Q: The target is an EthD domain-containing protein from Sphingobium: MHKLVILLKRRADLTPEQFRAYYEGQHAPLCMRYMVGVSHYARRYIGPGPGMPDLPFDVITEVWIKDRAAFDMVLDAMGKGILPDDVIADEEQLFDRAQSRFCAMLAEHETHIPET

The starting design is a 93-residue minibinder: HVPGNRSRRQLMRLLRRLFRILARLERRMDRLIDRREATSSDGEYEDLYAQLKRVLEVYFAVKSQKLYALQELEANGGSPAAATAAIRAEMAA

Predicted complex (target, then binder):
Amino acid sequence: MHKLVILLKRRADLTPEQFRAYYEGQHAPLCMRYMVGVSHYARRYIGPGPGMPDLPFDVITEVWIKDRAAFDMVLDAMGKGILPDDVIADEEQLFDRAQSRFCAMLAEHETHIPET
Amino acid sequence: HVPGNRSRRQLMRLLRRLFRILARLERRMDRLIDRREATSSDGEYEDLYAQLKRVLEVYFAVKSQKLYALQELEANGGSPAAATAAIRAEMAA
């Protein structure tokens, strides 16, 4: 399984609530129309822990792709800014591109802690 | 072929072709997406899935060529934004 991780900062003119409402109501459905070979699409909204300053990102988005060639193609397309035009235009309504990042999950490790 | 050898006129001809190809691919993607959303047949869904995958692969390849042609145009003193606007206006006419 190959996992794309997208760290998104909202546009300065959006509240967190406006950002989440738009992402869930408009942007995520639009992106899902183009999804081929995606097994998981998660949007994980985050806020600072108590006493922490504002976070550099508002959401951690995960896109899981089983096929390596498809994953490499999507990652390359994102890096070139060549996603579908309607997706790119919708991103302009939502994200601060300069403060947002995308990355591949290089490794992940998990420890199962049994219930007692 | 060596990147950076094409004239602005040659680049504009290429860009017009690439924009037309992309418009056709976009219409095909829209049809495939709409049919995939409408179907209740597992066999049809899988066939539409495979077709959409192939079209998206071609779409990204052609869109990469457009990006490189626009970059080459800019290196030759042209304006990618002006070229894009001009071609879109031509296609709308």
């Amino acid at each position: 399984m190959h996992k794309l991780v997208i760290l998104l900062k909202r546009r300065a003119d959006l509240t967190p609530e406006q950002f989440r409402a738009y992402y869930e109501g408009q942007h995520a459905p639009l992106c899902m129309r183009y999804m081929v070979g995606v097994s998981h699409y998660a949007r994980r909204y985050i806020g600072p822990g108590p006493g922490m300053p504002d976070l550099p990102f508002d959401v951690i988005t995960e896109v899981w792709i089983k096929d390596r060639a498809a994953f490499d193609m999507v990652l390359d397309a994102m890096g070139k800014g060549i996603l579908p035009d309607d997706v790119i235009a919708d991103e302009e309504q939502l994200f601060d591109r300069a403060q947002s990042r995308f990355c591949a999950m290089l490794a992940e490790h998990e420890t199962h802690i049994p219930e007692t | 072929h060596v990147p950076g050898n094409r004239s602005r006129r040659q680049l504009m001809r290429l860009l017009r072709r690439l924009f037309r190809i992309l418009a056709r691919l976009e219409r095909r993607m829209d049809r495939l997406i709409d049919r995939r959303e409408a179907t209740s047949s597992d066999g049809e869904y899988e066939d539409l899935y495979a077709q959409l995958k192939r079209v998206l692969e071609v779409y990204f390849a052609v869109k990469s060529q457009k990006l490189y042609a626009l970059q080459e145009l800019e290196a030759n003193g042209g304006s990618p934004a002006a070229a894009t606007a001009a071609i879109r206006a031509e296609m709308a006419a």

How does it sit?

A: Binder helix 1 lies against the target's Arg33 and Tyr34. Helix 2 runs from the target's Val36 past Met73 and Ala77 to Lys80 and the Ile82–Pro84 loop, and helix 3 reaches the target's Asp85. All structures here are computed, and every statement about binding comes from a prediction, not a measurement.

Q: What does E37Q/K63N do? Binder Glu37 forms a salt bridge with target Arg33, while binder Lys63 rests on the target's Ile82, hydrogen-bonds to the Leu83 backbone and pairs with Asp85.

A: Predicted affinity falls sharply, and the binder can no longer be placed reliably. Both mutations remove a charge that complements the target, so either could be responsible.

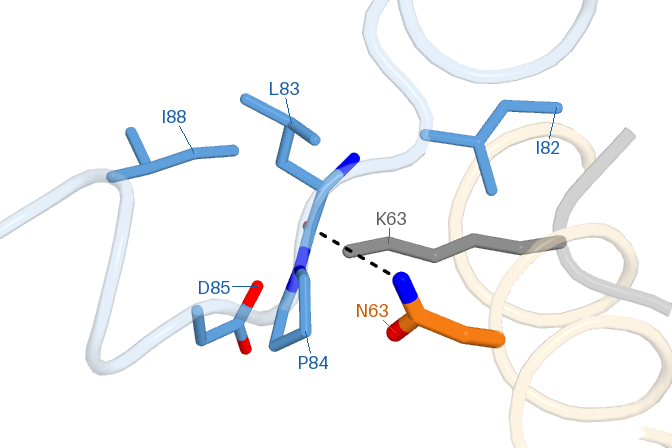
K63N beside target residues Ile82 to Asp85 and Ile88, with the old side chain gray, the new one orange and the target blue. Dashes in these pictures mark polar contacts in a single prediction; the text goes by what most predictions agree on, which may be fewer bonds.

Q: And Y49V/R88V? Binder Tyr49 touches the target's Val36 and hydrogen-bonds to its Gly37 backbone, and binder Arg88 pairs with target Asp85.

A: The pair lowers predicted affinity. Val49 keeps only the Val36 contact, and Val88 makes no lasting one. Target Arg33 also trades the binder's Asp34 and Glu37 for Asp30, leaving the cause unclear.

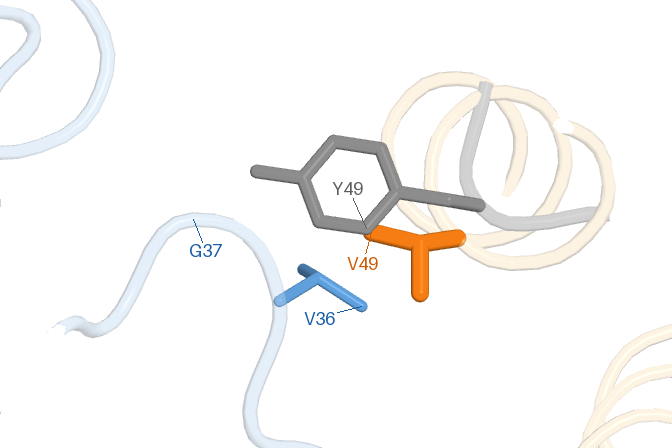
Y49V beside target Val36 and Gly37.

Q: How about N76A, where the binder's asparagine has no regular contact with the target?

A: Predicted affinity holds steady. Alanine also stays off the interface, which probably explains it.

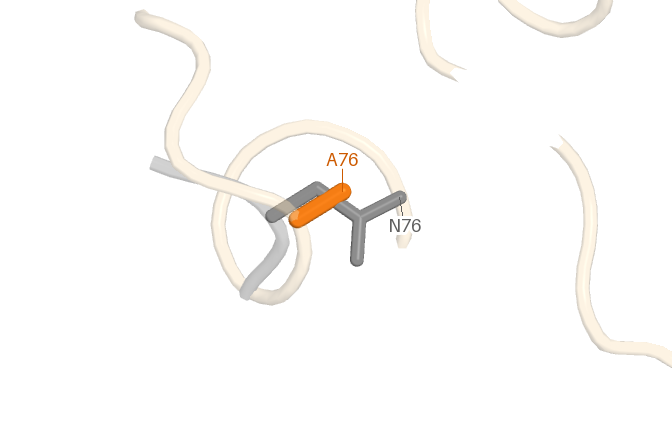
N76A, with no target residue near enough to draw.

Q: Binder Ser64 hydrogen-bonds to target Lys80. What happens with S64T?

A: There is little change in predicted affinity. Threonine leans against Lys80 instead, and binder Tyr68 also loses its hydrogen bond to that lysine. These bonds appear dispensable.

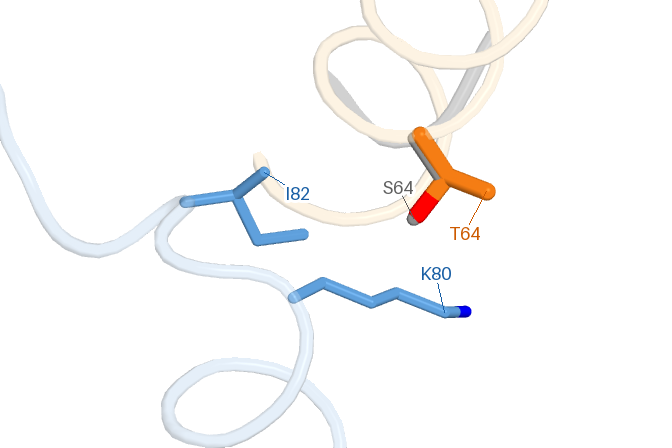
S64T beside target Lys80 and Ile82.

Q: What about K63I alone, replacing the lysine that meets the target's Ile82, Leu83 and Asp85?

A: Predicted affinity plunges, with no dependable bound arrangement. Isoleucine is hydrophobic like the lysine's stem, but can offer neither a hydrogen bond nor a salt bridge. The charged tip is probably essential, and losing it could also explain the first trial.

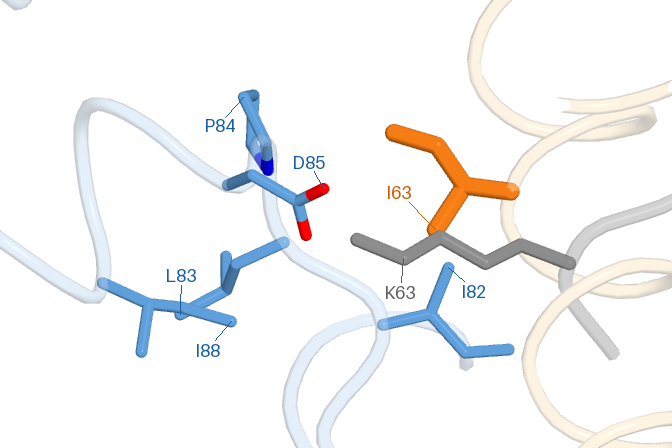
K63I beside target residues Ile82 to Asp85 and Ile88.

Q: Binder Tyr59 lies against target Pro84. How does Y59T fare?

A: It brings a fall in predicted affinity. Threonine loses the proline, and new contacts from binder Met29 to target Tyr34 and binder Lys63 to the target's Ile82 backbone don't compensate. Aromatic rings stack well on proline, and threonine is probably too short to substitute.

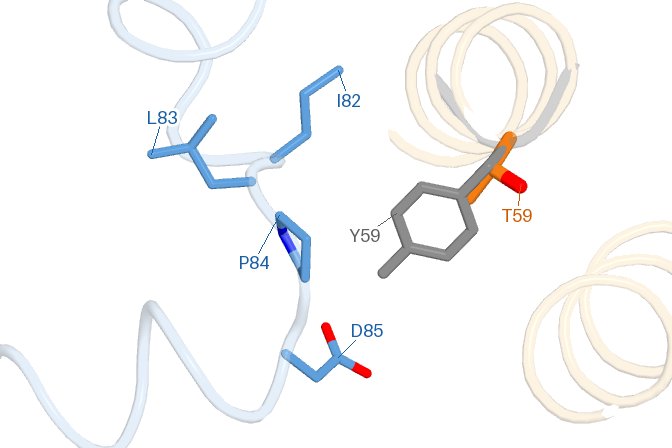
Y59T beside target residues Ile82 to Asp85.

Q: Then L52I/Y59K changes that tyrosine along with binder Leu52, which touches target Val36.

A: Predicted affinity drops steeply. Ile52 still meets Val36, but Lys59 only grazes Pro84, and binder Arg36 loses its bond to the target's Met35 backbone. The missing ring is a likely cause, though isoleucine may contribute.

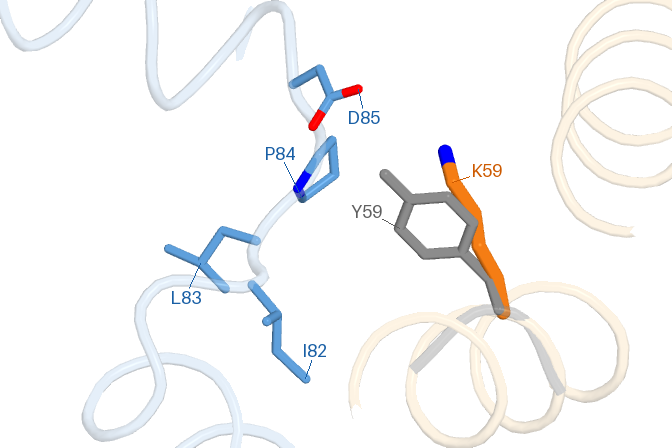
Y59K beside target residues Ile82 to Asp85.

Q: What does Y49N do to a position that contacts the target's Val36 and Gly37 backbone?

A: Predicted affinity rises, and this becomes the baseline. Asn49 keeps Val36 but gives up the Gly37 bond. Binder Lys63 gains a bond to the target's Ile82 backbone, while binder Lys53 leaves Val36 and binder Glu37 keeps only its salt bridge to target Arg33. These shifts don't clearly explain the gain.

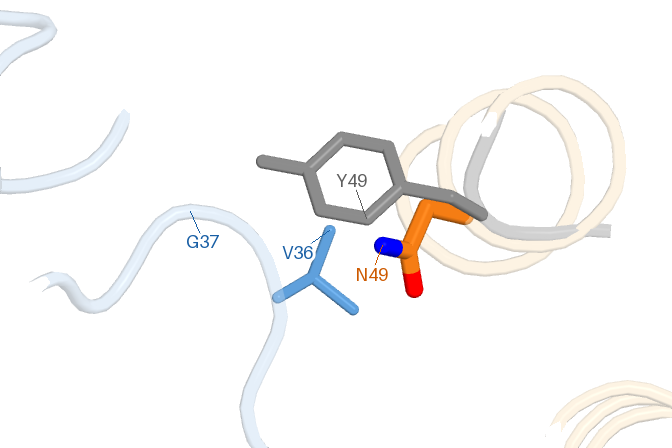
Y49N beside target Val36 and Gly37.

Q: With Asn49 in place, what about R36Y/E37Y? Binder Arg36 hydrogen-bonds to the backbone of the target's Arg33 and Met35, and binder Glu37 pairs with Arg33.

A: The result is a large fall in predicted affinity. Tyr36 has no lasting contact, while Tyr37 bonds to the target's Met32 backbone. Arginine can donate to several backbone carbonyls at once, which tyrosine cannot, but this trial doesn't separate the mutations.

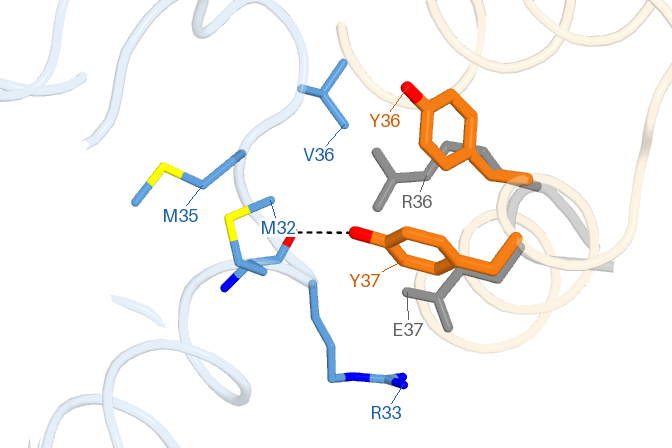
R36Y/E37Y beside target Met32, Arg33, Met35 and Val36.

Q: Binder Arg88 pairs with target Asp85. What comes of R88N?

A: Predicted affinity is about the same, although asparagine loses the contact. This salt bridge seems optional, perhaps because binder Lys63 already serves Asp85.

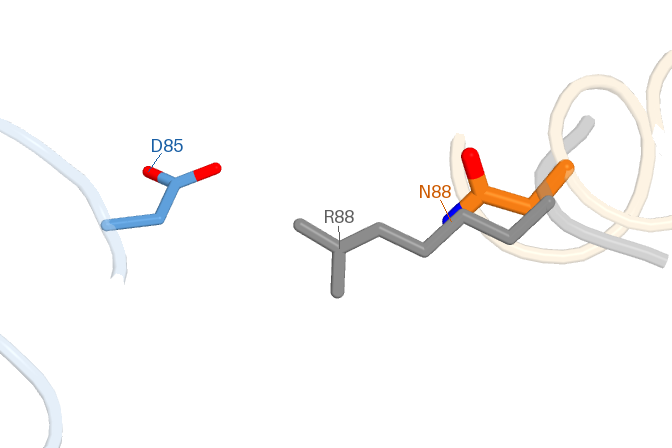
R88N beside target Asp85.

Q: And D30N, where the binder's aspartate just brushes the target's Arg33 and Tyr34?

A: It leaves predicted affinity essentially unchanged. Asparagine brushes the same residues, and binder Met29 picks up Tyr34. The negative charge here seems to matter little.

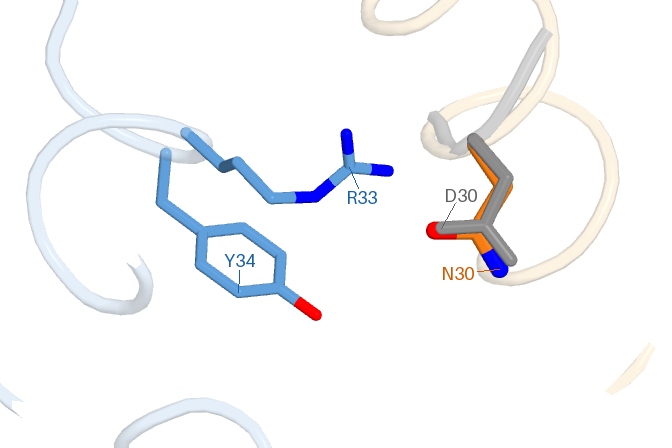
D30N beside target Arg33 and Tyr34.

Q: What if S64M replaces the serine that hydrogen-bonds to target Lys80?

A: Predicted affinity falls. Methionine reaches the target's Lys80 and Ile82, but the binder's Phe60 loses target Leu83, its Lys63 loses the Ile82 backbone bond, and its Leu67 loses Lys80. Since threonine is tolerated, the longer side chain probably crowds its neighbors.

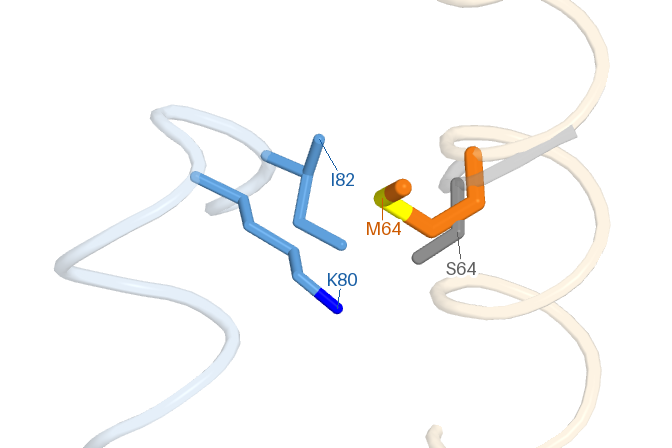
S64M beside target Lys80 and Ile82.

Q: Binder Tyr59 rests on target Pro84, and binder Phe60 on the target's Met73, Ala77, Ile82 and Leu83. What does Y59M/F60R do?

A: Predicted affinity collapses, and the binder's position becomes uncertain. Pushing a charged arginine into that hydrophobic patch is probably costly, although the ring at 59 is lost too.

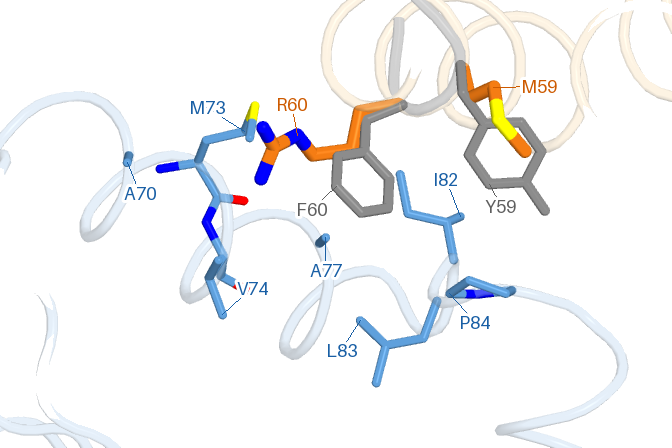
Y59M/F60R laid onto the earlier design's pose, beside target residues including Met73, Ala77, Ile82, Leu83 and Pro84.

Q: What about D30Q/L56A? In the baseline, binder Asp30 lightly touches the target's Arg33 and Tyr34, and binder Leu56 its Tyr34 and Val36.

A: Together they cut predicted affinity heavily. Gln30 hydrogen-bonds to Arg33, Ala56 loses contact, and binder Lys63 drops its bond to the target's Ile82 backbone. Given that D30N is tolerated, lost hydrophobic bulk at 56 is the likelier cause, though it isn't isolated.

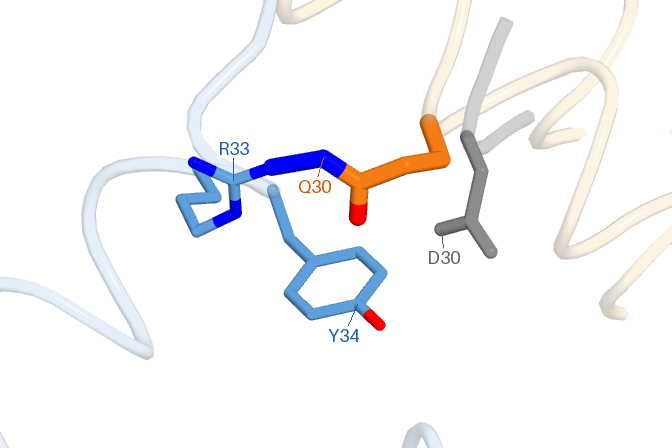
D30Q beside target Arg33 and Tyr34.

Q: How does E26Q/E72D fare? Binder Glu26 sits near the similarly charged target Asp85, and binder Glu72 is off the interface.

A: Predicted affinity goes up, and both mutations join Y49N in the baseline. Gln26 hydrogen-bonds to target Tyr34, Asp72 remains clear of the target, and binder Lys63 loses its bond to the target's Ile82 backbone. Swapping repulsion for a hydrogen bond plausibly explains the rise, but neither mutation is tried alone.

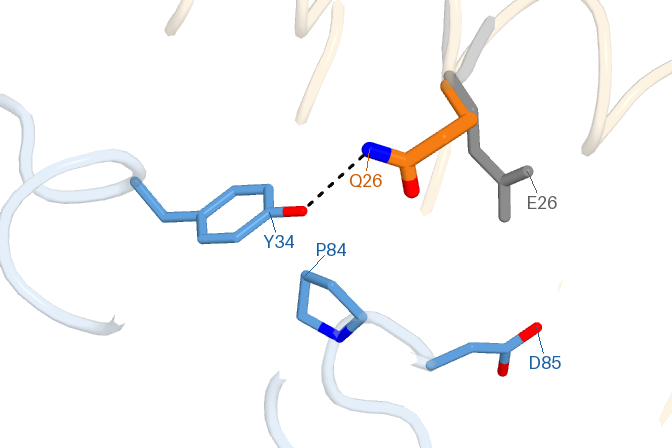
E26Q beside target Tyr34, Pro84 and Asp85.

Q: On this baseline, what does E37Y do at the binder's salt bridge to target Arg33?

A: Predicted affinity hardly moves, though tyrosine makes no lasting contact. That points to Arg36 as the main loss in R36Y/E37Y, allowing for the different baseline.

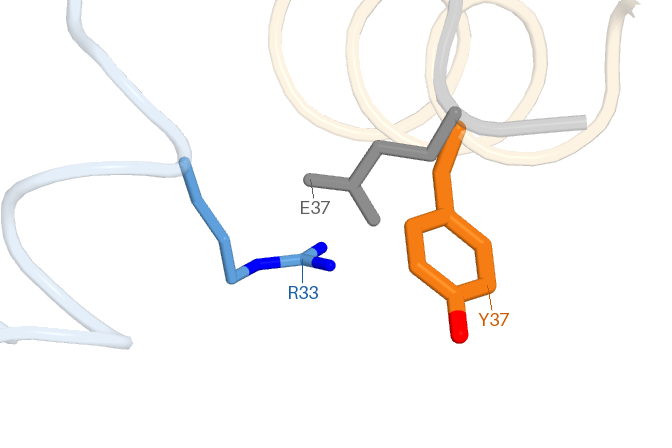
E37Y beside target Arg33.

Q: And L56M, where the binder's leucine skims the target's Tyr34 and Val36?

A: Predicted affinity stays level. Methionine skims the same residues, and binder Lys53 gains a salt bridge to target Asp67. Similar hydrophobic bulk seems to suffice.

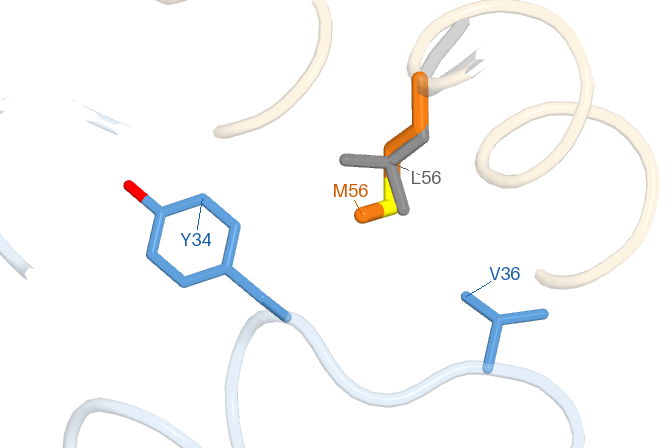
L56M beside target Tyr34 and Val36.

Q: E37K reverses the charge of the binder glutamate paired with target Arg33. What follows?

A: No real change appears in predicted affinity. Lysine doesn't engage the target and can presumably point into solvent, so this salt bridge again looks expendable.

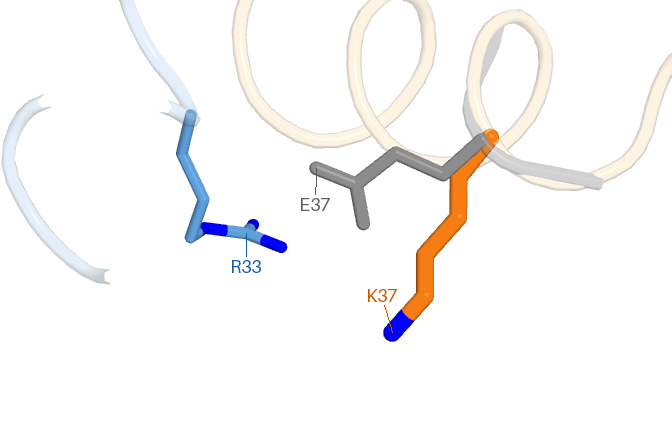
E37K beside target Arg33.

Q: Which design comes out best?

A: The one carrying E26Q/Y49N/E72D, with a confidently modelled interface and predicted affinity far above the start: HVPGNRSRRQLMRLLRRLFRILARLQRRMDRLIDRREATSSDGEYEDLNAQLKRVLEVYFAVKSQKLYALQDLEANGGSPAAATAAIRAEMAA

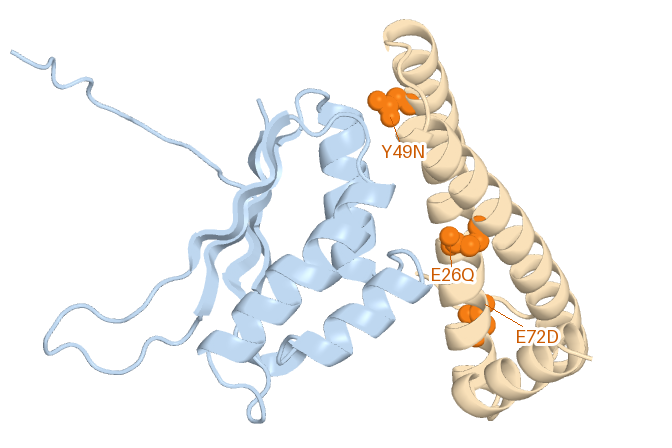
The final complex, with the target pale blue, the binder pale orange and the side chains that differ from the start as orange spheres.

Q: What does this target want from a binder?

A: The predictions most clearly favor lysine at binder position 63, reaching the target's Leu83 backbone and Asp85, and tyrosine at 59 against its Pro84. Evidence from paired mutations also supports Phe60 in the hydrophobic patch around target Met73 and Leu83, Arg36 bonding to the target's Arg33 and Met35 backbone, leucine or methionine at 56, and neutral glutamine at 26. Position 64 is best kept small, and asparagine is preferred to tyrosine at 49. The salt bridges from binder positions 37 and 88 appear optional.

The predictions argue against removing the charge at 63, losing the ring at 59 or adding bulk at 64. Less certainly, they also disfavor a charge at 60, a tiny residue at 56 and an acidic side chain facing the target's Asp85.